# Nanobody design against a FeoC domain protein

The target was the transcriptional regulator HTH-type FeoC domain-containing protein from the TACK group.

Target sequence: MEVTEELKQKVYEYVQKKKKVKSKEIAEALNVQKSLVDKAVSMLVDEGKLSFYYNGASYVVTVEYAKELEKKEEEKP

Starting nanobody (numbered sequentially): QVQLQESGGGLVQPGGSLRLSCAASGRTSRNGLMGWFRQAPGKGREFVASIAMIIGNTDYTDSVKGRFTISRDNAKNTMYLQMNNLKPEDTATYYCARSLVLVGSRSEESYEHWGQGTQVTVSS

The predicted pose of the binder on its target:
């Protein structure tokens, strides 16, 4: 099966809604095989729309949200 | 405020080695990259190498593969560039950079913080 633009959009929107989420949860929520979700995530990472965030585990995040988190951490006293 | 300070530059003969360091200061929660860029006189700044600070993944421009090694010490919040078998074409000002996120490691625009640079000169 190939990653469609429809699947990529659904993955992006779910991550945007959940902010920080594991790929397994995305697969379960969309009722899609994890391997296909992983491919979609990888494509979105290459496009600069998603990134990974490491905090004890590996999470999928939007680039915008990840920058927000890291900027807040840099601004702490 | 994150601040970056490079050190370790100098004058070296062809075939020689140098080790650059970049110490980051300030509060960090670090899900980004640190990287090295270089700029020779009259040229644009070009990507040299990067390292993802938590997971350790590296990337190198082709012309330095096998000669340069990037590493980090997260306890010291410091990145290093070991430069072996240096050539005259490696002569440049080397800049340390740090990004907020894991995206676009080779692009200058991906990096929010920059050091002031350290000179590396390879000449006989």
């Amino acid at each position: 099966m190939e990653v469609t633009e429809e699947l990529k959009q659904k993955v992006y929107e779910y991550v945007q809604k959940k902010k920080k989420v594991k790929s397994k949860e995305i697969a379960e929520a969309l009722n899609v095989q994890k391997s296909l979700v992983d491919k979609a995530v990888s494509m979105l990472v290459d496009e600069g729309k998603l990134s990974f965030y490491y905090n004890g585990a590996s999470y999928v995040v939007t680039v915008e949200y990840a920058k927000e988190l890291e900027k807040k951490e840099e601004e702490k006293p | 405020q994150v601040q970056l300070q490079e050190s370790g530059g100098g004058l070296v003969q062809p075939g020689g080695s140098l080790r650059l360091s970049c110490a980051a200061s300030g509060r960090t929660s670090r899900n980004g990259l640190m990287g090295w860029f270089r700029q020779a006189p009259g040229k644009g700044r070009e990507f040299v190498a990067s390292i993802a600070m938590i997971i350790g993944n590296t990337d190198y421009t082709d012309s330095v593969k096998g000669r340069f090694t990037i590493s980090r010490d997260n306890a010291k919040n410091t990145m290093y560039l070991q430069m072996n078998n240096l050539k005259p074409e490696d002569t440049a000002t080397y800049y340390c950079a740090r990004s907020l996120v894991l995206v676009g490691s080779r692009s200058e625009e991906s990096y929010e913080h920059w050091g002031q640079g350290t000179q590396v000169t390879v000449s006989s």

All structures and binding changes here were computed predictions, not observations.

Trial 1. With N31F, V103A and E112Y, binding was predicted to be far poorer. Binder N31 had rested against target Y53, Y54 and E70 and hydrogen-bonded to the Y54 backbone, a bond phenylalanine's side chain cannot make. The variant had no reliable pose, so the cause stayed uncertain.

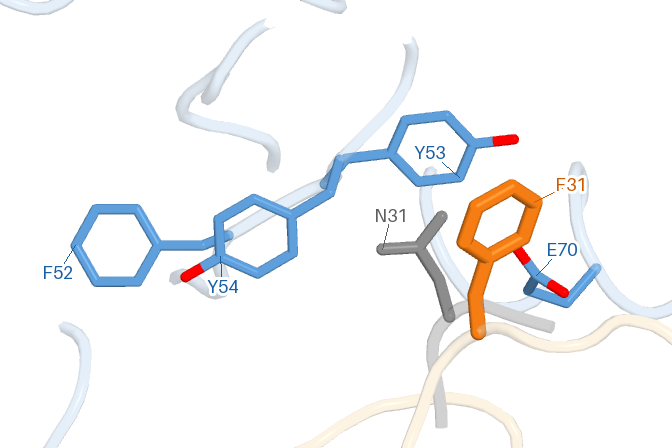
N31F overlaid on the earlier pose near target Y53, Y54 and E70, with the old side chain gray, the new orange and target residues blue. In every panel, a dashed line is a polar contact in that particular model; the text follows the consensus of the predictions, so the two can differ.

Trial 2. For T28I, R30S and V103Y, the predicted call was much reduced binding. The model could not place this variant confidently. Binder T28 and R30 had contributed little contact, while V103 had lain against target G48, where tyrosine may have been too bulky.

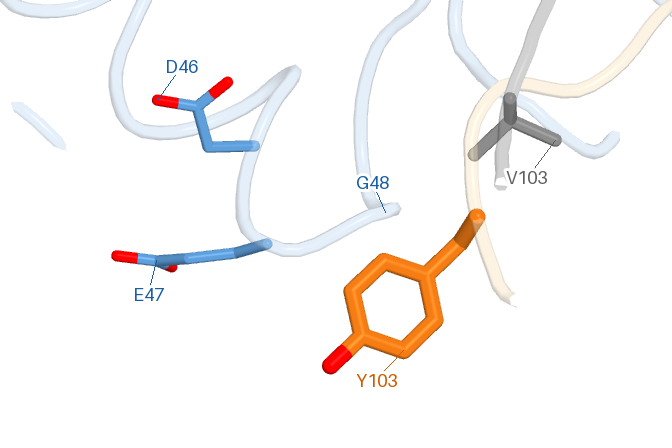
V103Y near target D46, E47 and G48.

Trial 3. I54R with L102F read as a probable loss in affinity. Both original side chains had leaned on target Y54, and the binder's L102 backbone had hydrogen-bonded to target S51. Without a dependable pose, the contacts offered no explanation.

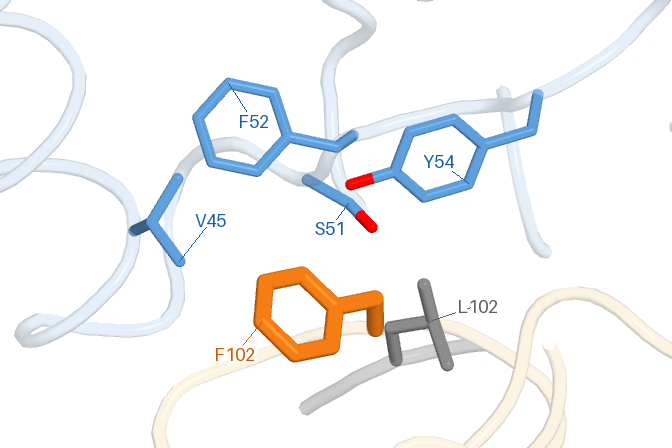
L102F near target S51, F52 and Y54.

Trial 4. The L102F, V103S variant was modelled as binding far more tightly and became the incumbent. In CDR3, F102 kept the bond to target S51, packed against target F52 and added a backbone-to-backbone hydrogen bond with it. S103 replaced valine's contact at target G48 with hydrogen bonds to the V45 and L50 backbones, and binder G104 also bonded to V45. Binder N31 gained a bond to target E70, while V2 and H113 left target E74. An aromatic ring and a small hydroxyl plausibly suited this strand and its exposed backbone, though neither edit was tested alone.

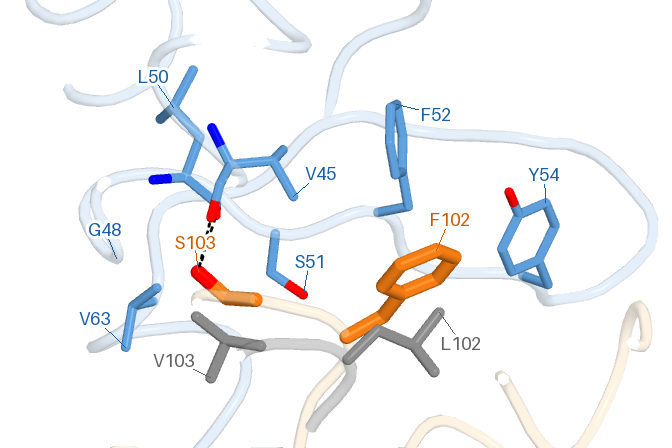
L102F and V103S near target V45, L50, S51 and F52.

Trial 5. The binder bearing N31K, S103I and E112Y was expected to engage the target far less tightly than the incumbent. No trustworthy pose emerged. The edits removed the amide bonding to target Y54 and E70, the hydroxyl beside target V45 and L50, and a salt bridge from binder E112 to target K67. Any of these could have mattered.

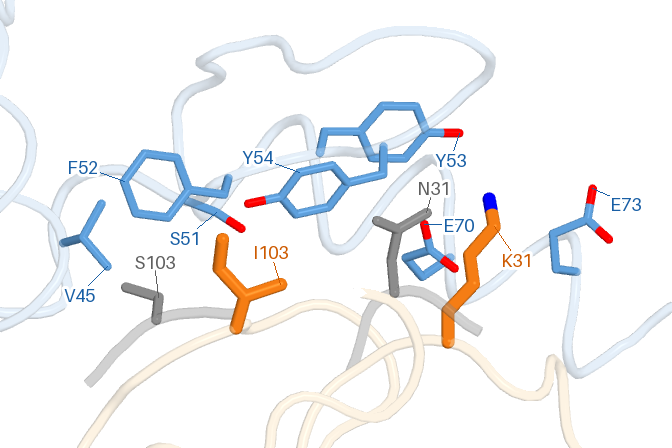
N31K and S103I overlaid on the earlier pose near target V45, S51, Y54 and E70.

Trial 6. By the model's reckoning, I55L with L100A made a weaker binder. Binder L100 had spanned target E70, K71 and E74 along a helix, whereas alanine reached only E70. L55 merely grazed the target, and the salt bridge to target K67 disappeared. Reduced coverage of the helix was a plausible cause.

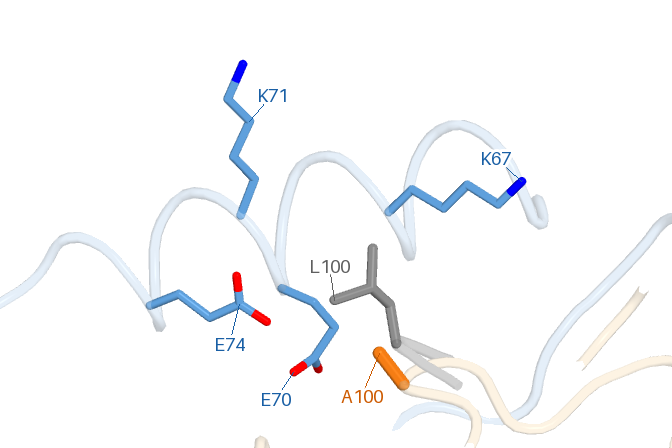
L100A near target E70, K71 and E74.

Trial 7. With R27Y and S107R, binding was predicted to be better, and both edits were carried forward. Binder S107 had made no lasting contact, but arginine reached target E47, a fitting partner for a positive charge. Y27 gave up arginine's contacts with target E73, K76 and P77 and only brushed E74. The contacts thus pointed toward R107, without isolating it.

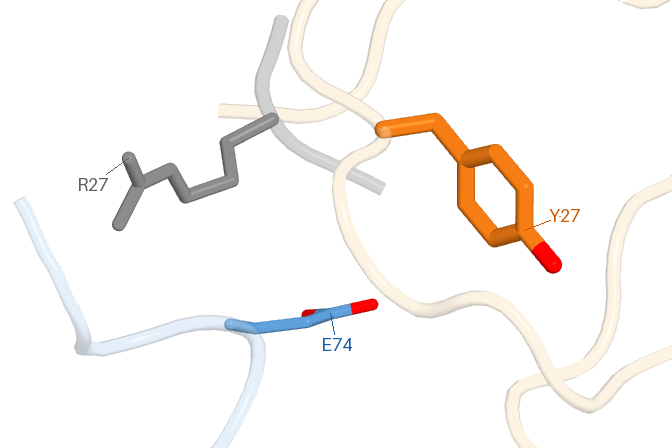
R27Y near target E74, with the old binder overlaid on the new pose.

Trial 8. For Y27R, I54R and N57R, the predicted call was enhanced binding, making this the incumbent. In CDR1, the restored R27 lay against target E74 and hydrogen-bonded to the K76 backbone. In CDR2, R54 kept the packing on target Y54 and added a bond to its backbone, while R57 only skimmed target F52. The binder's R30 and N31 backbones gained bonds to target E70. Arginine's reach and hydrogen-bond donors may have helped, although I54R had been part of a predicted loss in trial 3, on a different background.

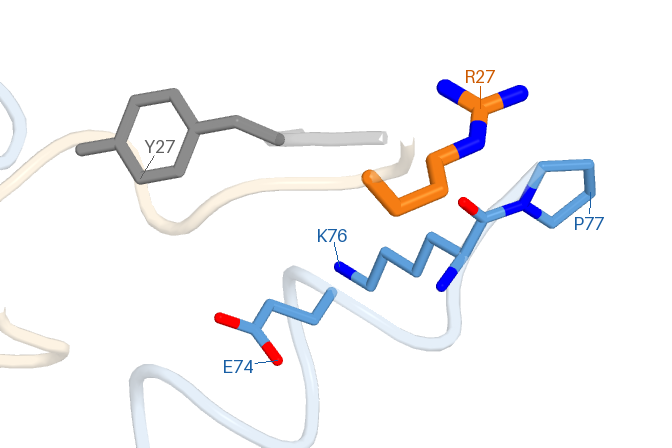
Y27R near target E74, K76 and P77.

Trial 9. R27D, T28V and R57L together read as a likely drop in affinity. None of the new residues held a steady contact, and aspartate put a negative charge where arginine had met target E74. Binder R30 formed a salt bridge with E74, but the R30 and N31 backbone bonds to target E70 were lost.

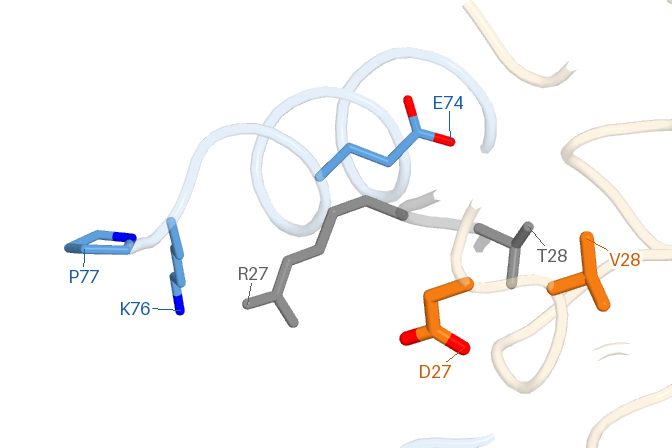
R27D and T28V near target E74, K76 and P77.

Trial 10. The N31S, R54K, V101M variant was computed to bind far less tightly than the incumbent. It could not be positioned reliably. Serine may have been too short to bridge target Y54 and E70, lysine offered fewer hydrogen-bonding options, and methionine may have crowded valine's place against target A66 and K67.

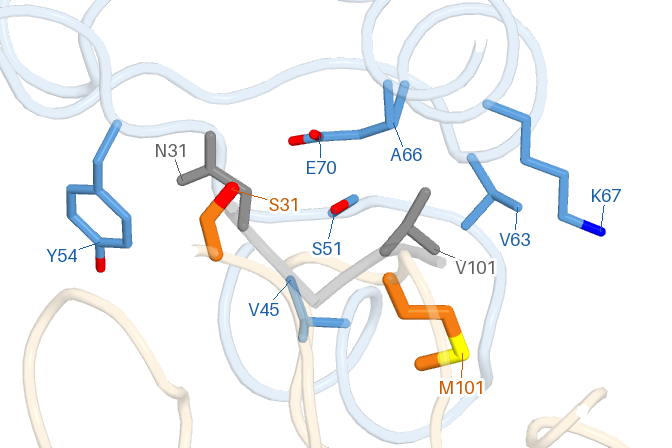
N31S and V101M overlaid on the earlier pose near target Y54, A66, K67 and E70.

Trial 11. The binder carrying S29N and V101T was predicted to hold the target much more weakly. Binder S29 had sat against target E70, with its backbone bonded to E74. Asparagine added bulk there, and threonine brought a hydroxyl to a nonpolar contact with target A66. The pose was too uncertain to tell which mattered.

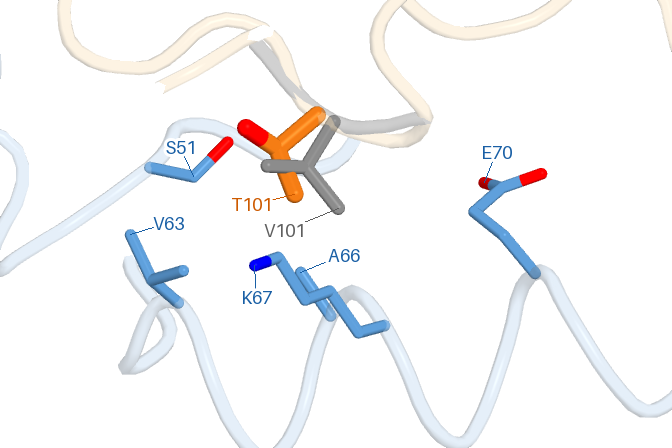
V101T near target A66, K67 and E70.

Trial 12. The model rated R27D, I55M and F102Y together as a far weaker binder. D27 again found no partner, and M55 lost isoleucine's contact with target Y54. Y102 kept the bonds to target S51 and F52 but also left Y54, and CDR1 lost its backbone bonds to target E70. Thinner packing around that tyrosine may have compounded the CDR1 losses.

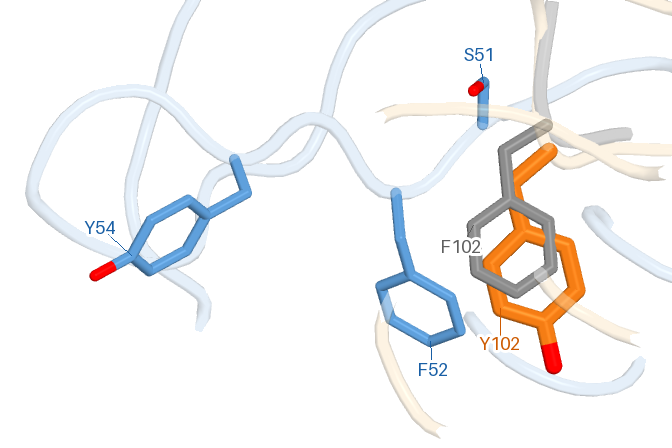
F102Y near target S51, F52 and Y54.

Trial 13. With R54F and L100H, binding was expected to be far poorer. Binder F54 still touched target Y54 but lost the hydrogen bond to its backbone. Leucine had covered target K67, E70 and K71, whereas the more polar H100 only grazed E70 and E74. Binder R30 and N31 also lost their bonds to E70, suggesting a looser hold on the helix.

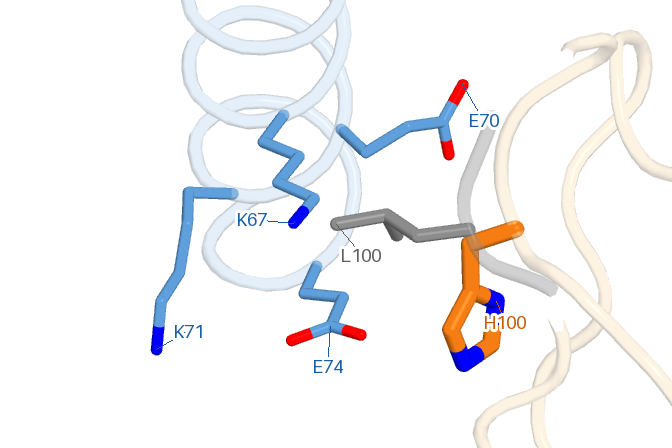
L100H near target K67, E70, K71 and E74.

Trial 14. For R57W and L100F, the predicted call was essentially unchanged binding, and the incumbent stayed. Binder position 57 had little contact to lose, and F100 retained only target E70. Binder R27 gained salt bridges to target E70 and E74, and V101 reached target V63, perhaps offsetting this and some lost CDR1 contacts.

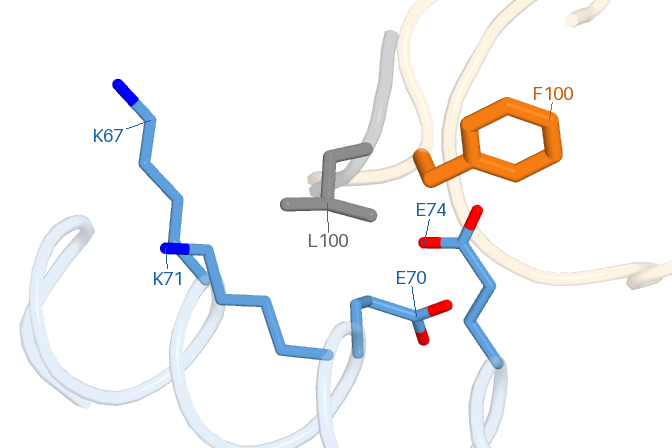
L100F near target K67, E70 and K71.

Trial 15. R27Y with R107M read as a probable loss in affinity. Y27 lost the contacts with target E74 and K76, while M107 still lay against target E47 but without a complementary charge. Binder S29 gained a hydrogen bond to target E70, but R30 and N31 lost their backbone bonds to it. Either arginine could have accounted for the difference.

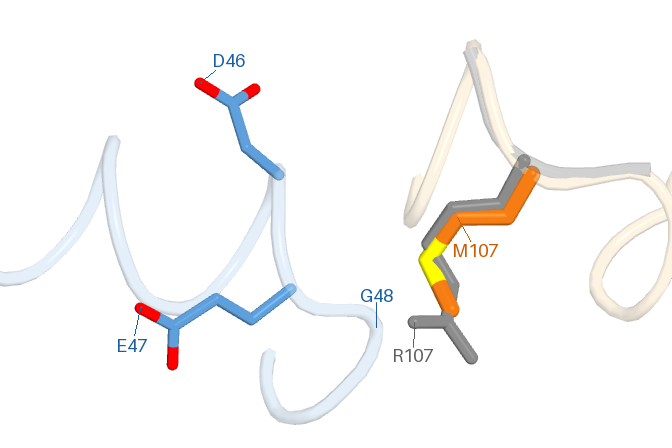
R107M near target D46, E47 and G48.

Trial 16. The F102S, G104I variant was modelled as binding far less tightly than the incumbent. No credible pose was found. Serine removed the ring that had packed on target F52 and Y54, and isoleucine added a branched side chain where glycine's backbone had bonded to target V45.

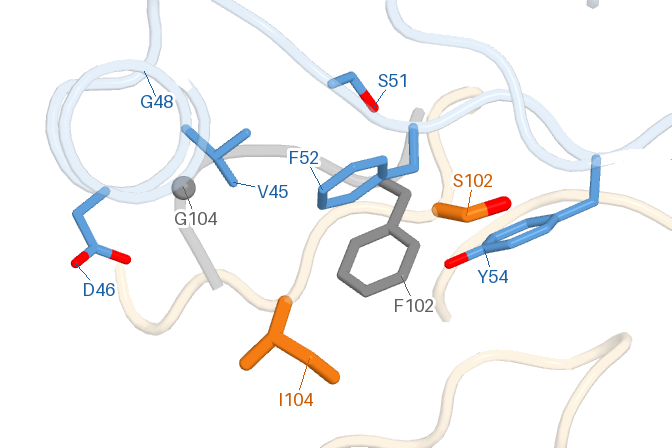
F102S and G104I near target V45, F52 and Y54.

Trial 17. The binder bearing S29A and G104I was expected to engage the target far more weakly. Again the pose was unresolved. Alanine removed only a hydroxyl beside target E70, so the repeated G104I was the likelier cause, perhaps by obstructing the close approach to target V45.

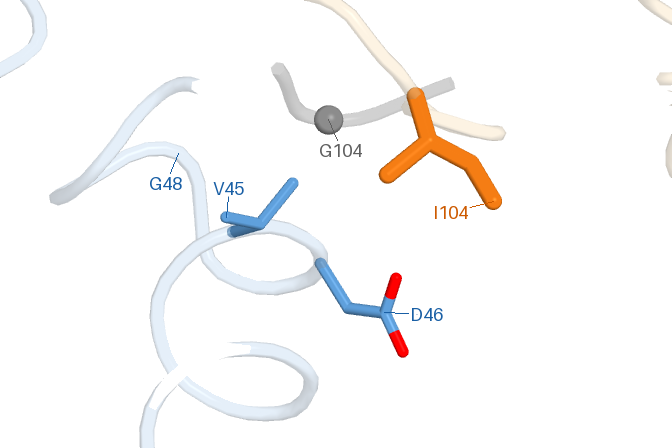
G104I overlaid on the earlier pose near target V45, D46 and G48.

Trial 18. By the model's reckoning, S29I with L100I made a far weaker binder. I29 lost serine's contacts with target E70 and E74, and I100 kept only target K67. The binder's R30 and N31 backbone bonds to E70 also went. Branching close to the backbone may have fitted poorly against this helix.

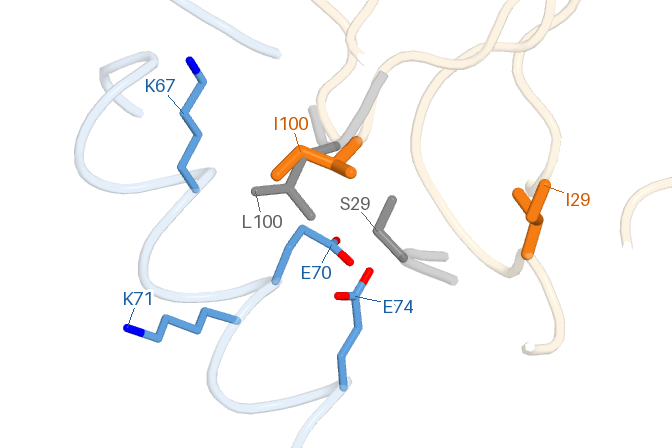
L100I and S29I near target K67, E70, K71 and E74.

The best design came from trial 8 and carried I54R, N57R, L102F, V103S and S107R. It was predicted to bind far better than the start, with a confidently modelled interface.

Final sequence: QVQLQESGGGLVQPGGSLRLSCAASGRTSRNGLMGWFRQAPGKGREFVASIAMRIGRTDYTDSVKGRFTISRDNAKNTMYLQMNNLKPEDTATYYCARSLVFSGSRREESYEHWGQGTQVTVSS

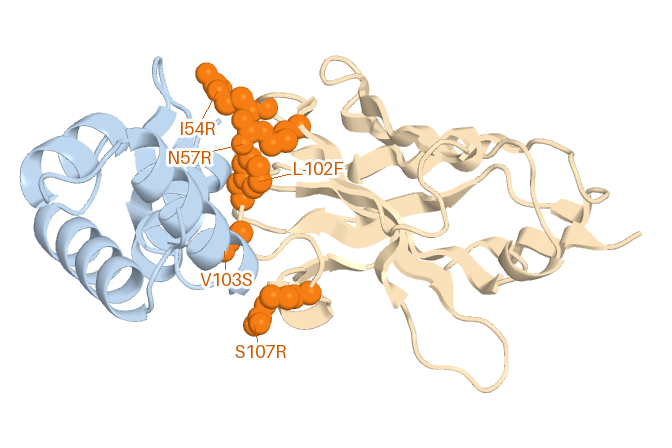
The final complex, with the target pale blue, the binder pale orange and side chains that differ from the start as orange spheres.

The predictions favored a CDR3 fitted closely to target V45 and L50 through Y54, with phenylalanine at binder 102, serine at 103 and glycine at 104. Against the target's A66–E74 helix, they favored nonpolar L100 and V101 in the binder, with small S29 and the N31 amide beside target E70. Arginine was preferred at binder 27, 54 and 107, facing target E74, Y54 and E47 respectively. Binder I55 added packing on target Y54, while position 57 contributed little contact.

Changes to avoid, by these predictions, were bulk at binder 29, 103 or 104, a negative charge at 27, alanine, histidine or isoleucine at 100, and replacement of N31 or V101. Every trial combined edits, so these preferences remained inferences about individual positions.